Scientist: The target is primosomal replication protein N from Candidatus Erwinia haradaeae: MKANWSILSGVVHREPRRIVSPSGIVHCQFLLEHHSENIEAGCNRRVWCWMPVVMSVPVPQEMPEFIIVGARLRVYGFLCCHKGRNGLHRIVLHAKNIELIESGDINGTLFPSS

The starting binder is: MKASRDDLEWYELELYLFLEEIKDRAKKDPAWAEIDEEAWAVVDKIGGQLDRPELSEDADEIFRGAERVVRKVAEVQAAQ

A model of the two together, with the target as the first chain:
Amino acid sequence: MKANWSILSGVVHREPRRIVSPSGIVHCQFLLEHHSENIEAGCNRRVWCWMPVVMSVPVPQEMPEFIIVGARLRVYGFLCCHKGRNGLHRIVLHAKNIELIESGDINGTLFPSS
Amino acid sequence: MKASRDDLEWYELELYLFLEEIKDRAKKDPAWAEIDEEAWAVVDKIGGQLDRPELSEDADEIFRGAERVVRKVAEVQAAQ
């Protein structure tokens, strides 16, 4: 089996976009804002990135309700480059599983403890 | 309305996913083949915009083109 497995944690940066595809699959797109530090060749590397994520759920499975602005998530999935006929444009993390770390803001409601 | 880079990125991924889902239908059904061609044309134009340091004046029309493709998808789906 070829390896393509990624784990990324972060905060949902902007309002997710949800749409139903021609095949009846619900796609939820969001931007995951990640901050971390790593030791790279003996140097401290500050990492800051906004990763496009899509979670795709066929009916009748349910899309997690906790994917909202401000939610802190851990996303497990695989990387896919989306290629136009002009070449590569960007990499997207296709989520296979998403864990909620900390609930997001719902119209000014205080975050509940998990 | 002024399209943002985020708007174009959302549609690029959305249309890519749609294209993968309809590719076999597009080989057999002229209505889906037309959508396939229109969607690829929009995806290519979005790519051109996103490669720029700033969006051009064409960005709003390209965004409207993406909206049209999504509407056509819904219309063809409903007719079947």

Colleague: All structures and outcomes here are computed predictions, not measurements.

Scientist: In binder helix 1, Glu9 and Glu12 form salt bridges with target Arg90, while helix 2's Val43 grazes target Gly84. Suppose p.Glu9Asp, p.Glu12Ile and p.Val43Gln were introduced. What would happen to binding?

Colleague: It is predicted to weaken, so the starting design stays. Asp9 hardly reaches Arg90, Ile12 only rests against it, and Gln43 adds little. Losing both bridges probably matters.

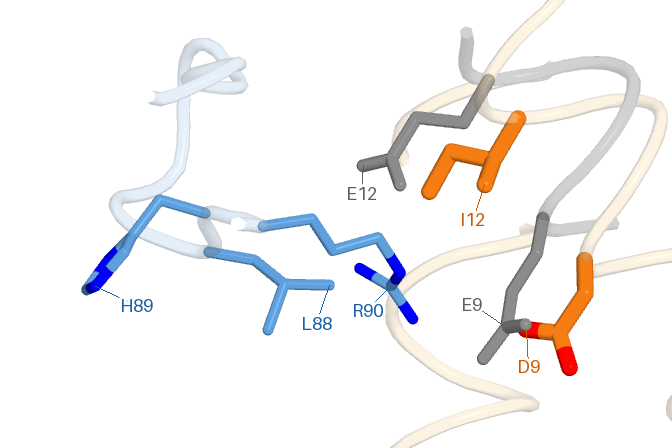
Edits p.Glu9Asp and p.Glu12Ile near target Arg90, with old side chains gray, new ones orange and target residues blue. Only one of the repeated predictions is pictured each time, with dashes for its possible hydrogen bonds; a bond that most other predictions lack is treated as absent in the text.

Scientist: Also in helix 1, Asp6 pairs with target Arg14, Glu14 pairs with target Arg17, and Glu21 hydrogen-bonds to target Ser21, Ser23 and His27. Do p.Asp6Glu, p.Glu14Leu and p.Glu21Ser sacrifice binding strength?

Colleague: Yes, predicted strength falls sharply, and no reliable pose emerges. Serine may be too short for Glu21's bonds, but the edits aren't separable.

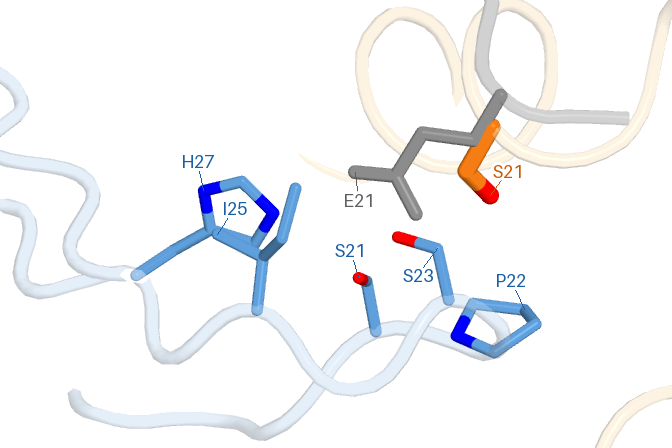
Edit p.Glu21Ser beside target Ser21, Ser23 and His27.

Scientist: Binder Glu14 also lies against target Ile19. Does p.Glu14Gln alone disrupt association?

Colleague: No, predicted association improves greatly, making this the current lead. Gln14 gives up the salt bridge but contacts target Ile19 and His27 and hydrogen-bonds to Gln29, while binder Trp10 gains packing. A neutral amide, which both donates and accepts hydrogen bonds, may suit this partly nonpolar spot.

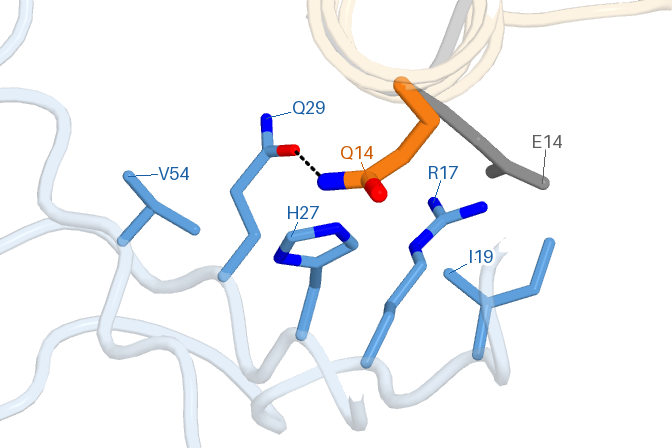
Edit p.Glu14Gln among target Arg17, Ile19, His27 and Gln29.

Scientist: Helix 1's Leu13 sits on target Gln29, Val54 and Val92, and its Phe18 covers target Ile19, Ser21 and Pro22. What is the expected effect of p.Leu13Tyr and p.Phe18Leu, with p.Glu21Leu at the serine contact?

Colleague: Much weaker predicted binding, without a dependable pose. Tyrosine may crowd the valines, and leucine's side chain cannot hydrogen-bond to the serines.

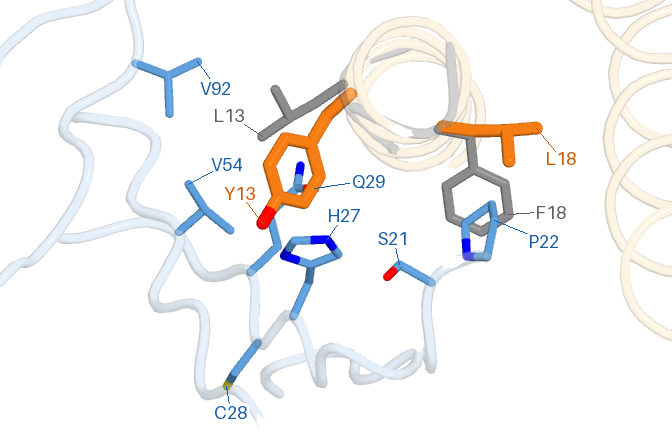
Edits p.Leu13Tyr and p.Phe18Leu overlaid on the earlier pose, near target Pro22, Val54 and Val92.

Scientist: Helix 2's Leu50 leans on target Arg90. Is p.Leu50Val a help, a hindrance or neither?

Colleague: A predicted hindrance. Valine scarcely reaches Arg90, probably because it is shorter.

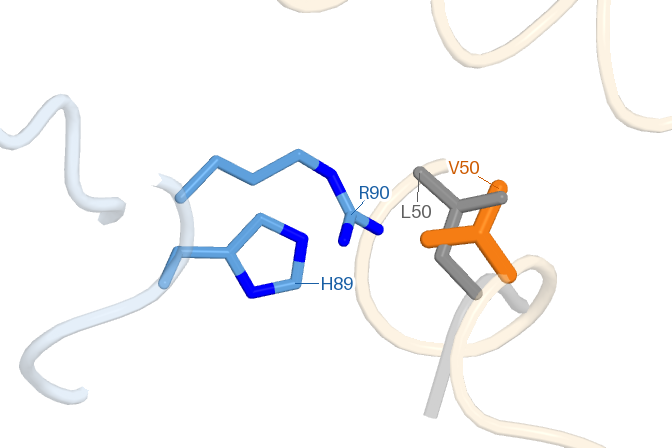
Edit p.Leu50Val near target His89 and Arg90.

Scientist: Helix 1's Tyr16 rests on target His82, with binder Phe18 and Glu21 by the target's Pro22 loop. With p.Tyr16Asn, p.Phe18Asp and p.Glu21Ala, would this become a poorer binder?

Colleague: Yes, far poorer in prediction, with no trustworthy pose. Removing two aromatic rings and a hydrogen-bonding carboxylate together probably costs too much.

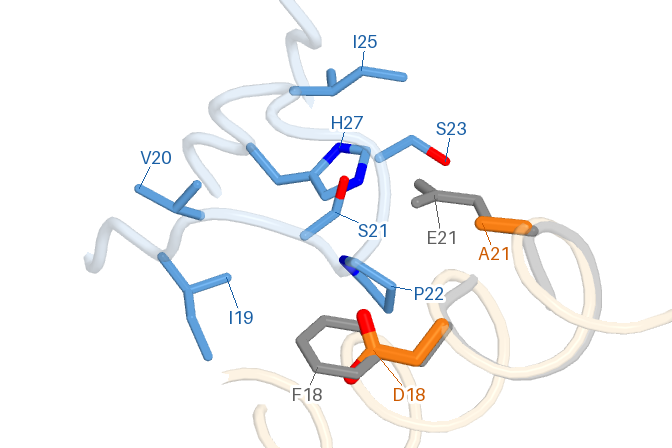
Edits p.Glu21Ala and p.Phe18Asp overlaid on the earlier pose, near target Ile19, Ser21, Pro22 and Ser23.

Scientist: Suppose p.Glu12Gln replaced the binder glutamate that pairs with target Arg90. What would happen?

Colleague: Predicted binding weakens. Gln12 holds no lasting contact despite its similar size, suggesting that charge matters here.

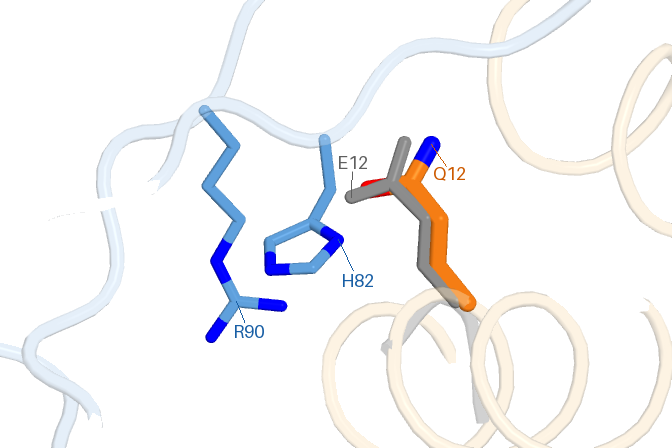
Edit p.Glu12Gln near target His82 and Arg90.

Scientist: Helix 1's Leu17 touches target His27, alongside binder Phe18 and Glu21 at the Pro22 loop. Do p.Leu17Asn, p.Phe18Met and p.Glu21Asp sacrifice strength?

Colleague: Yes, the predicted loss is large, and the pose is uncertain. Reduced nonpolar packing at 17 and 18 is plausible, but no single edit can be blamed.

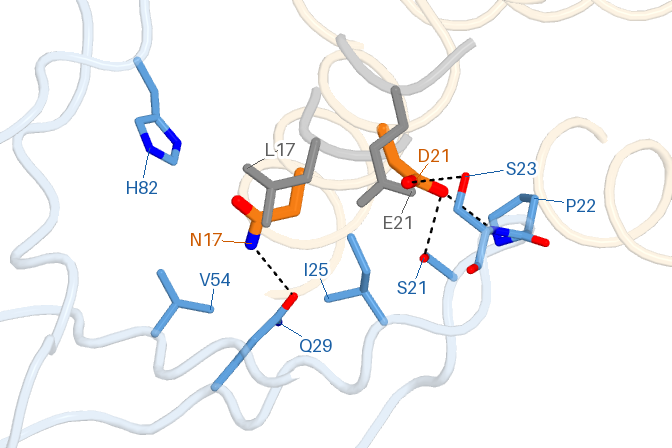
Edits p.Glu21Asp and p.Leu17Asn near target Ser21, Ser23 and Val54.

Scientist: Binder Leu13 meets the target's valines, Glu21 its serines, and helix 3's Val73 its Pro22. Do p.Leu13Met, p.Glu21Ala and p.Val73Thr disrupt association?

Colleague: Yes, severely in the model, leaving no credible pose. Alanine's inability to replace Glu21's hydrogen bonds may contribute.

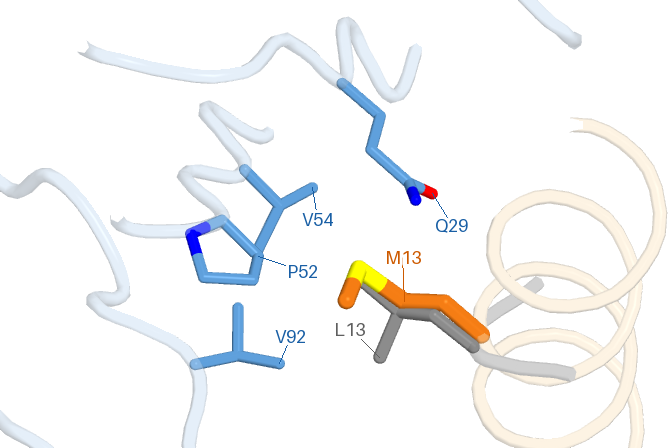
Edit p.Leu13Met overlaid on the earlier pose, near target Gln29, Val54 and Val92.

Scientist: Helix 1's Trp10 lies across target Arg17, Arg18, Ile19 and Gln29. Binder Tyr16 touches target His82, and helix 2's Trp40 brushes target Arg85. What should I expect from p.Trp10Glu, p.Tyr16Phe and p.Trp40Tyr?

Colleague: Stronger predicted binding, so this mutant becomes the current lead. Glu10 bridges target Arg14 and Arg17, Phe16 extends onto Lys83, Gly84 and His89, and Tyr40 settles against Gly84 and Arg85. An acid between arginines makes chemical sense, though any of the three could contribute.

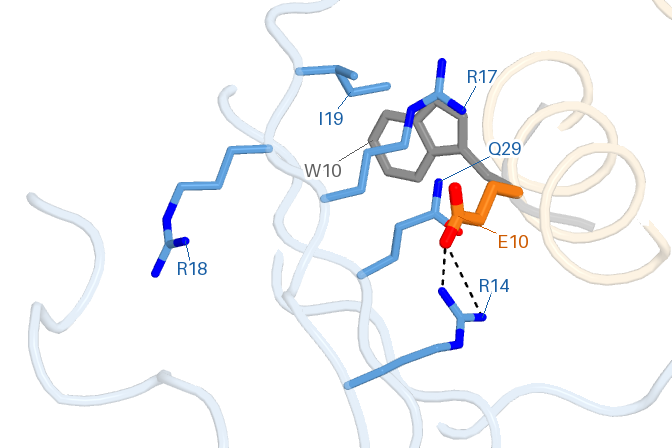
Edit p.Trp10Glu among target Arg14, Arg17 and Gln29.

Scientist: Binder Asp6 pairs with target Arg14, Tyr40 contacts Gly84 and Arg85, and Leu50 now just grazes Arg90. What's your verdict on p.Asp6Glu, p.Tyr40Val and p.Leu50Lys?

Colleague: A large predicted hindrance. Glu6 keeps the bridge, but Val40 loses contact and Lys50 only skims target Leu88. The missing ring and a positive charge near arginines are both suspects.

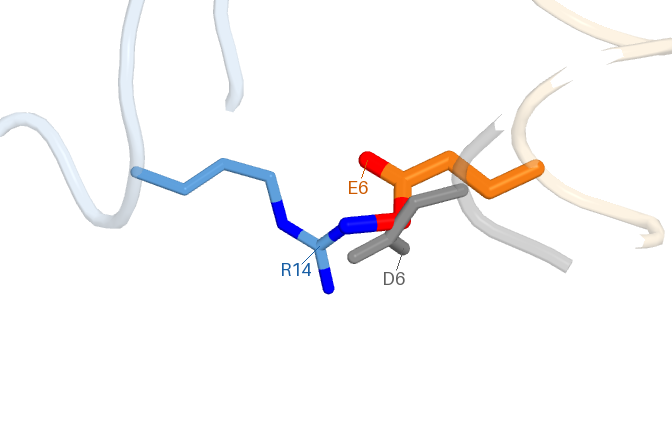
Edit p.Asp6Glu beside target Arg14.

Scientist: Helix 3's Gln77 rests on target Pro22. Would p.Gln77Arg make a poorer binder?

Colleague: Yes, much poorer by prediction. Arg77 still touches Pro22, while binder Gln14 loses a hydrogen bond to target Arg17. That hardly explains so large a drop; added positive charge may be unwelcome.

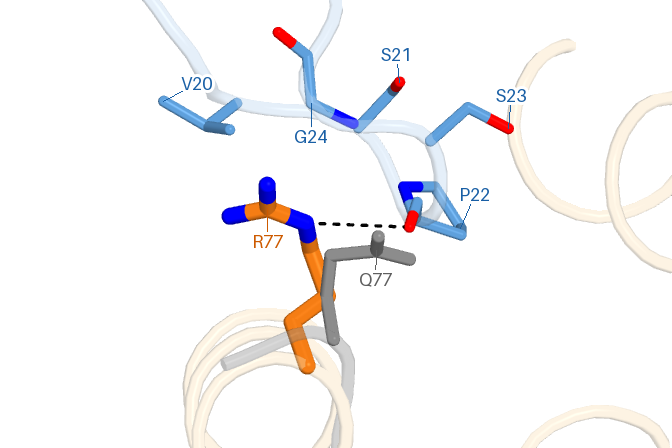
Edit p.Gln77Arg near target Ser21, Pro22 and Ser23, with the old binder overlaid on the new pose.

Scientist: Binder Phe18 and Glu21 still hold the target's Pro22 loop, while helix 2's Gly48 has no stable contact. Suppose we introduce p.Phe18Tyr, p.Glu21Asp and p.Gly48Glu?

Colleague: Predicted binding improves, and all three enter the current lead. Tyr18 keeps the ring's packing and adds a hydrogen bond to target Val20's backbone. Asp21 drops the bond to His27 but keeps both serines and nestles against Pro22. Glu48 merely brushes target Asn86 and Leu88. A snugger loop fit may explain the gain, and Asp21 seems unlikely to have caused the earlier loss alone.

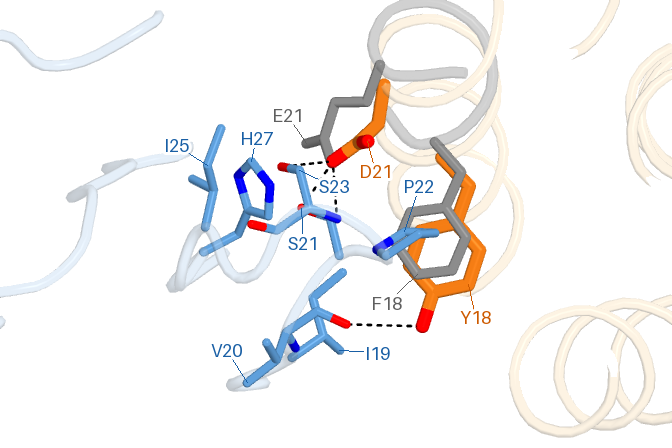
Edits p.Glu21Asp and p.Phe18Tyr beside target Val20, Ser21, Pro22 and Ser23.

Scientist: Binder Leu13 now contacts target Gln29 and Val92. Does p.Leu13Glu sacrifice strength?

Colleague: Yes, predicted strength drops. Glu13 gains a bridge to target Arg90 but leaves Val92, and binder Glu10 loses its bridge to Arg14. Nonpolar packing seems worth more here than another charge pair.

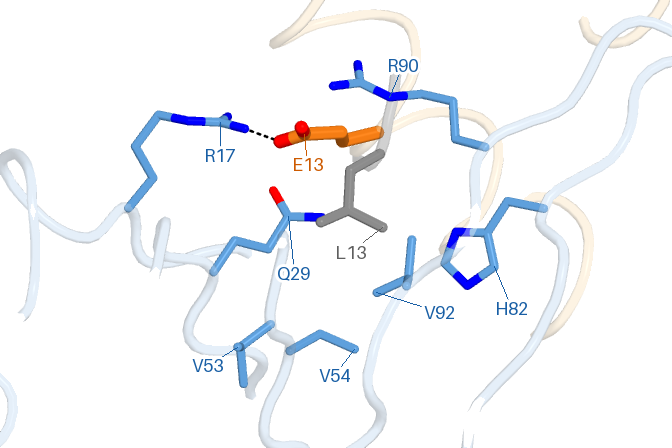
Edit p.Leu13Glu near target Gln29, Arg90 and Val92.

Scientist: In helix 2, Asp44 hydrogen-bonds to the backbone of target Arg85 and Asn86, and Asp51 touches target Leu88. Do p.Asp44Gln and p.Asp51Ser, with p.Asp6Glu opposite target Arg14, disrupt association?

Colleague: Yes, predicted association suffers greatly. Glu6 keeps its bridge, but Gln44 lets go and Ser51 hardly meets Leu88. That loop's backbone probably favors a short carboxylate, though the edit isn't isolated.

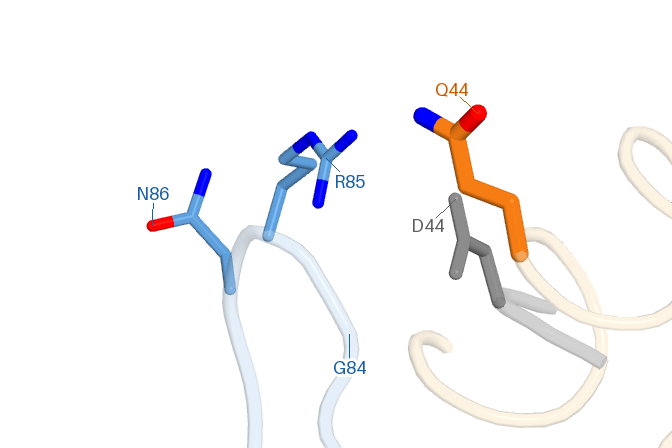
Edit p.Asp44Gln near target Gly84, Arg85 and Asn86.

Scientist: Helix 2's Ile46 has no steady target contact. What is the expected effect of p.Ile46Tyr?

Colleague: Weaker predicted binding. Tyr46 makes no steady contact either, but among other shifts, binder Tyr18 loses its bond to target Val20. The bulkier ring may disturb the binder's own packing.

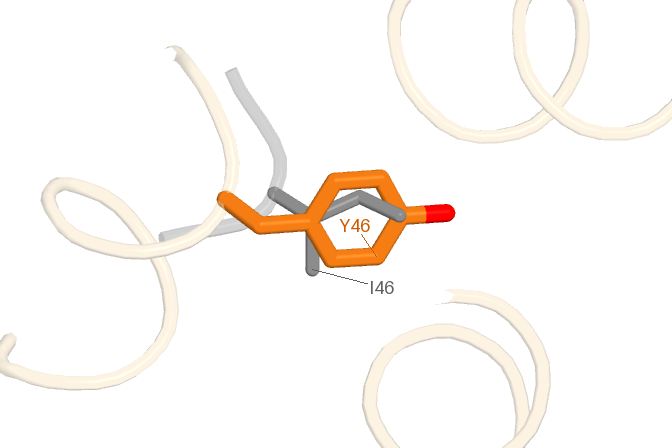
Edit p.Ile46Tyr, with no target residue close enough to be drawn.

Scientist: Which design is best overall?

Colleague: The one carrying p.Trp10Glu, p.Glu14Gln, p.Tyr16Phe, p.Phe18Tyr, p.Glu21Asp, p.Trp40Tyr and p.Gly48Glu. It is predicted to bind far better than the start, with a confidently modelled interface.

Its sequence is: MKASRDDLEEYELQLFLYLEDIKDRAKKDPAWAEIDEEAYAVVDKIGEQLDRPELSEDADEIFRGAERVVRKVAEVQAAQ

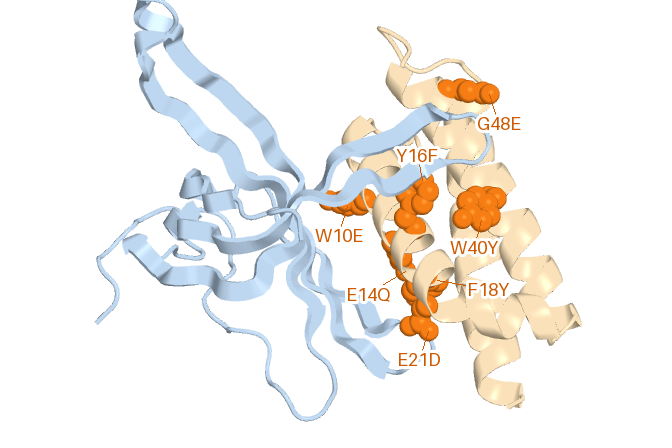
The final complex, target pale blue and binder pale orange, with side chains that differ from the start as orange spheres.

Scientist: What does this target want from a binder?

Colleague: The predictions favor acids at binder positions 6, 9, 10 and 12, facing target Arg14, Arg17 and Arg90, but neutral glutamine at 14. They favor leucines at 13 and 17 against the target's valines, and aromatic rings at 16, 18 and 40. Binder Asp21 holds the target's serines and Asp44 its Arg85 loop, although support for those two and for the rings comes from combined edits. Avoid removing the charge at 12, adding charge at 13, shortening Leu50, enlarging Ile46 or placing arginine at 77.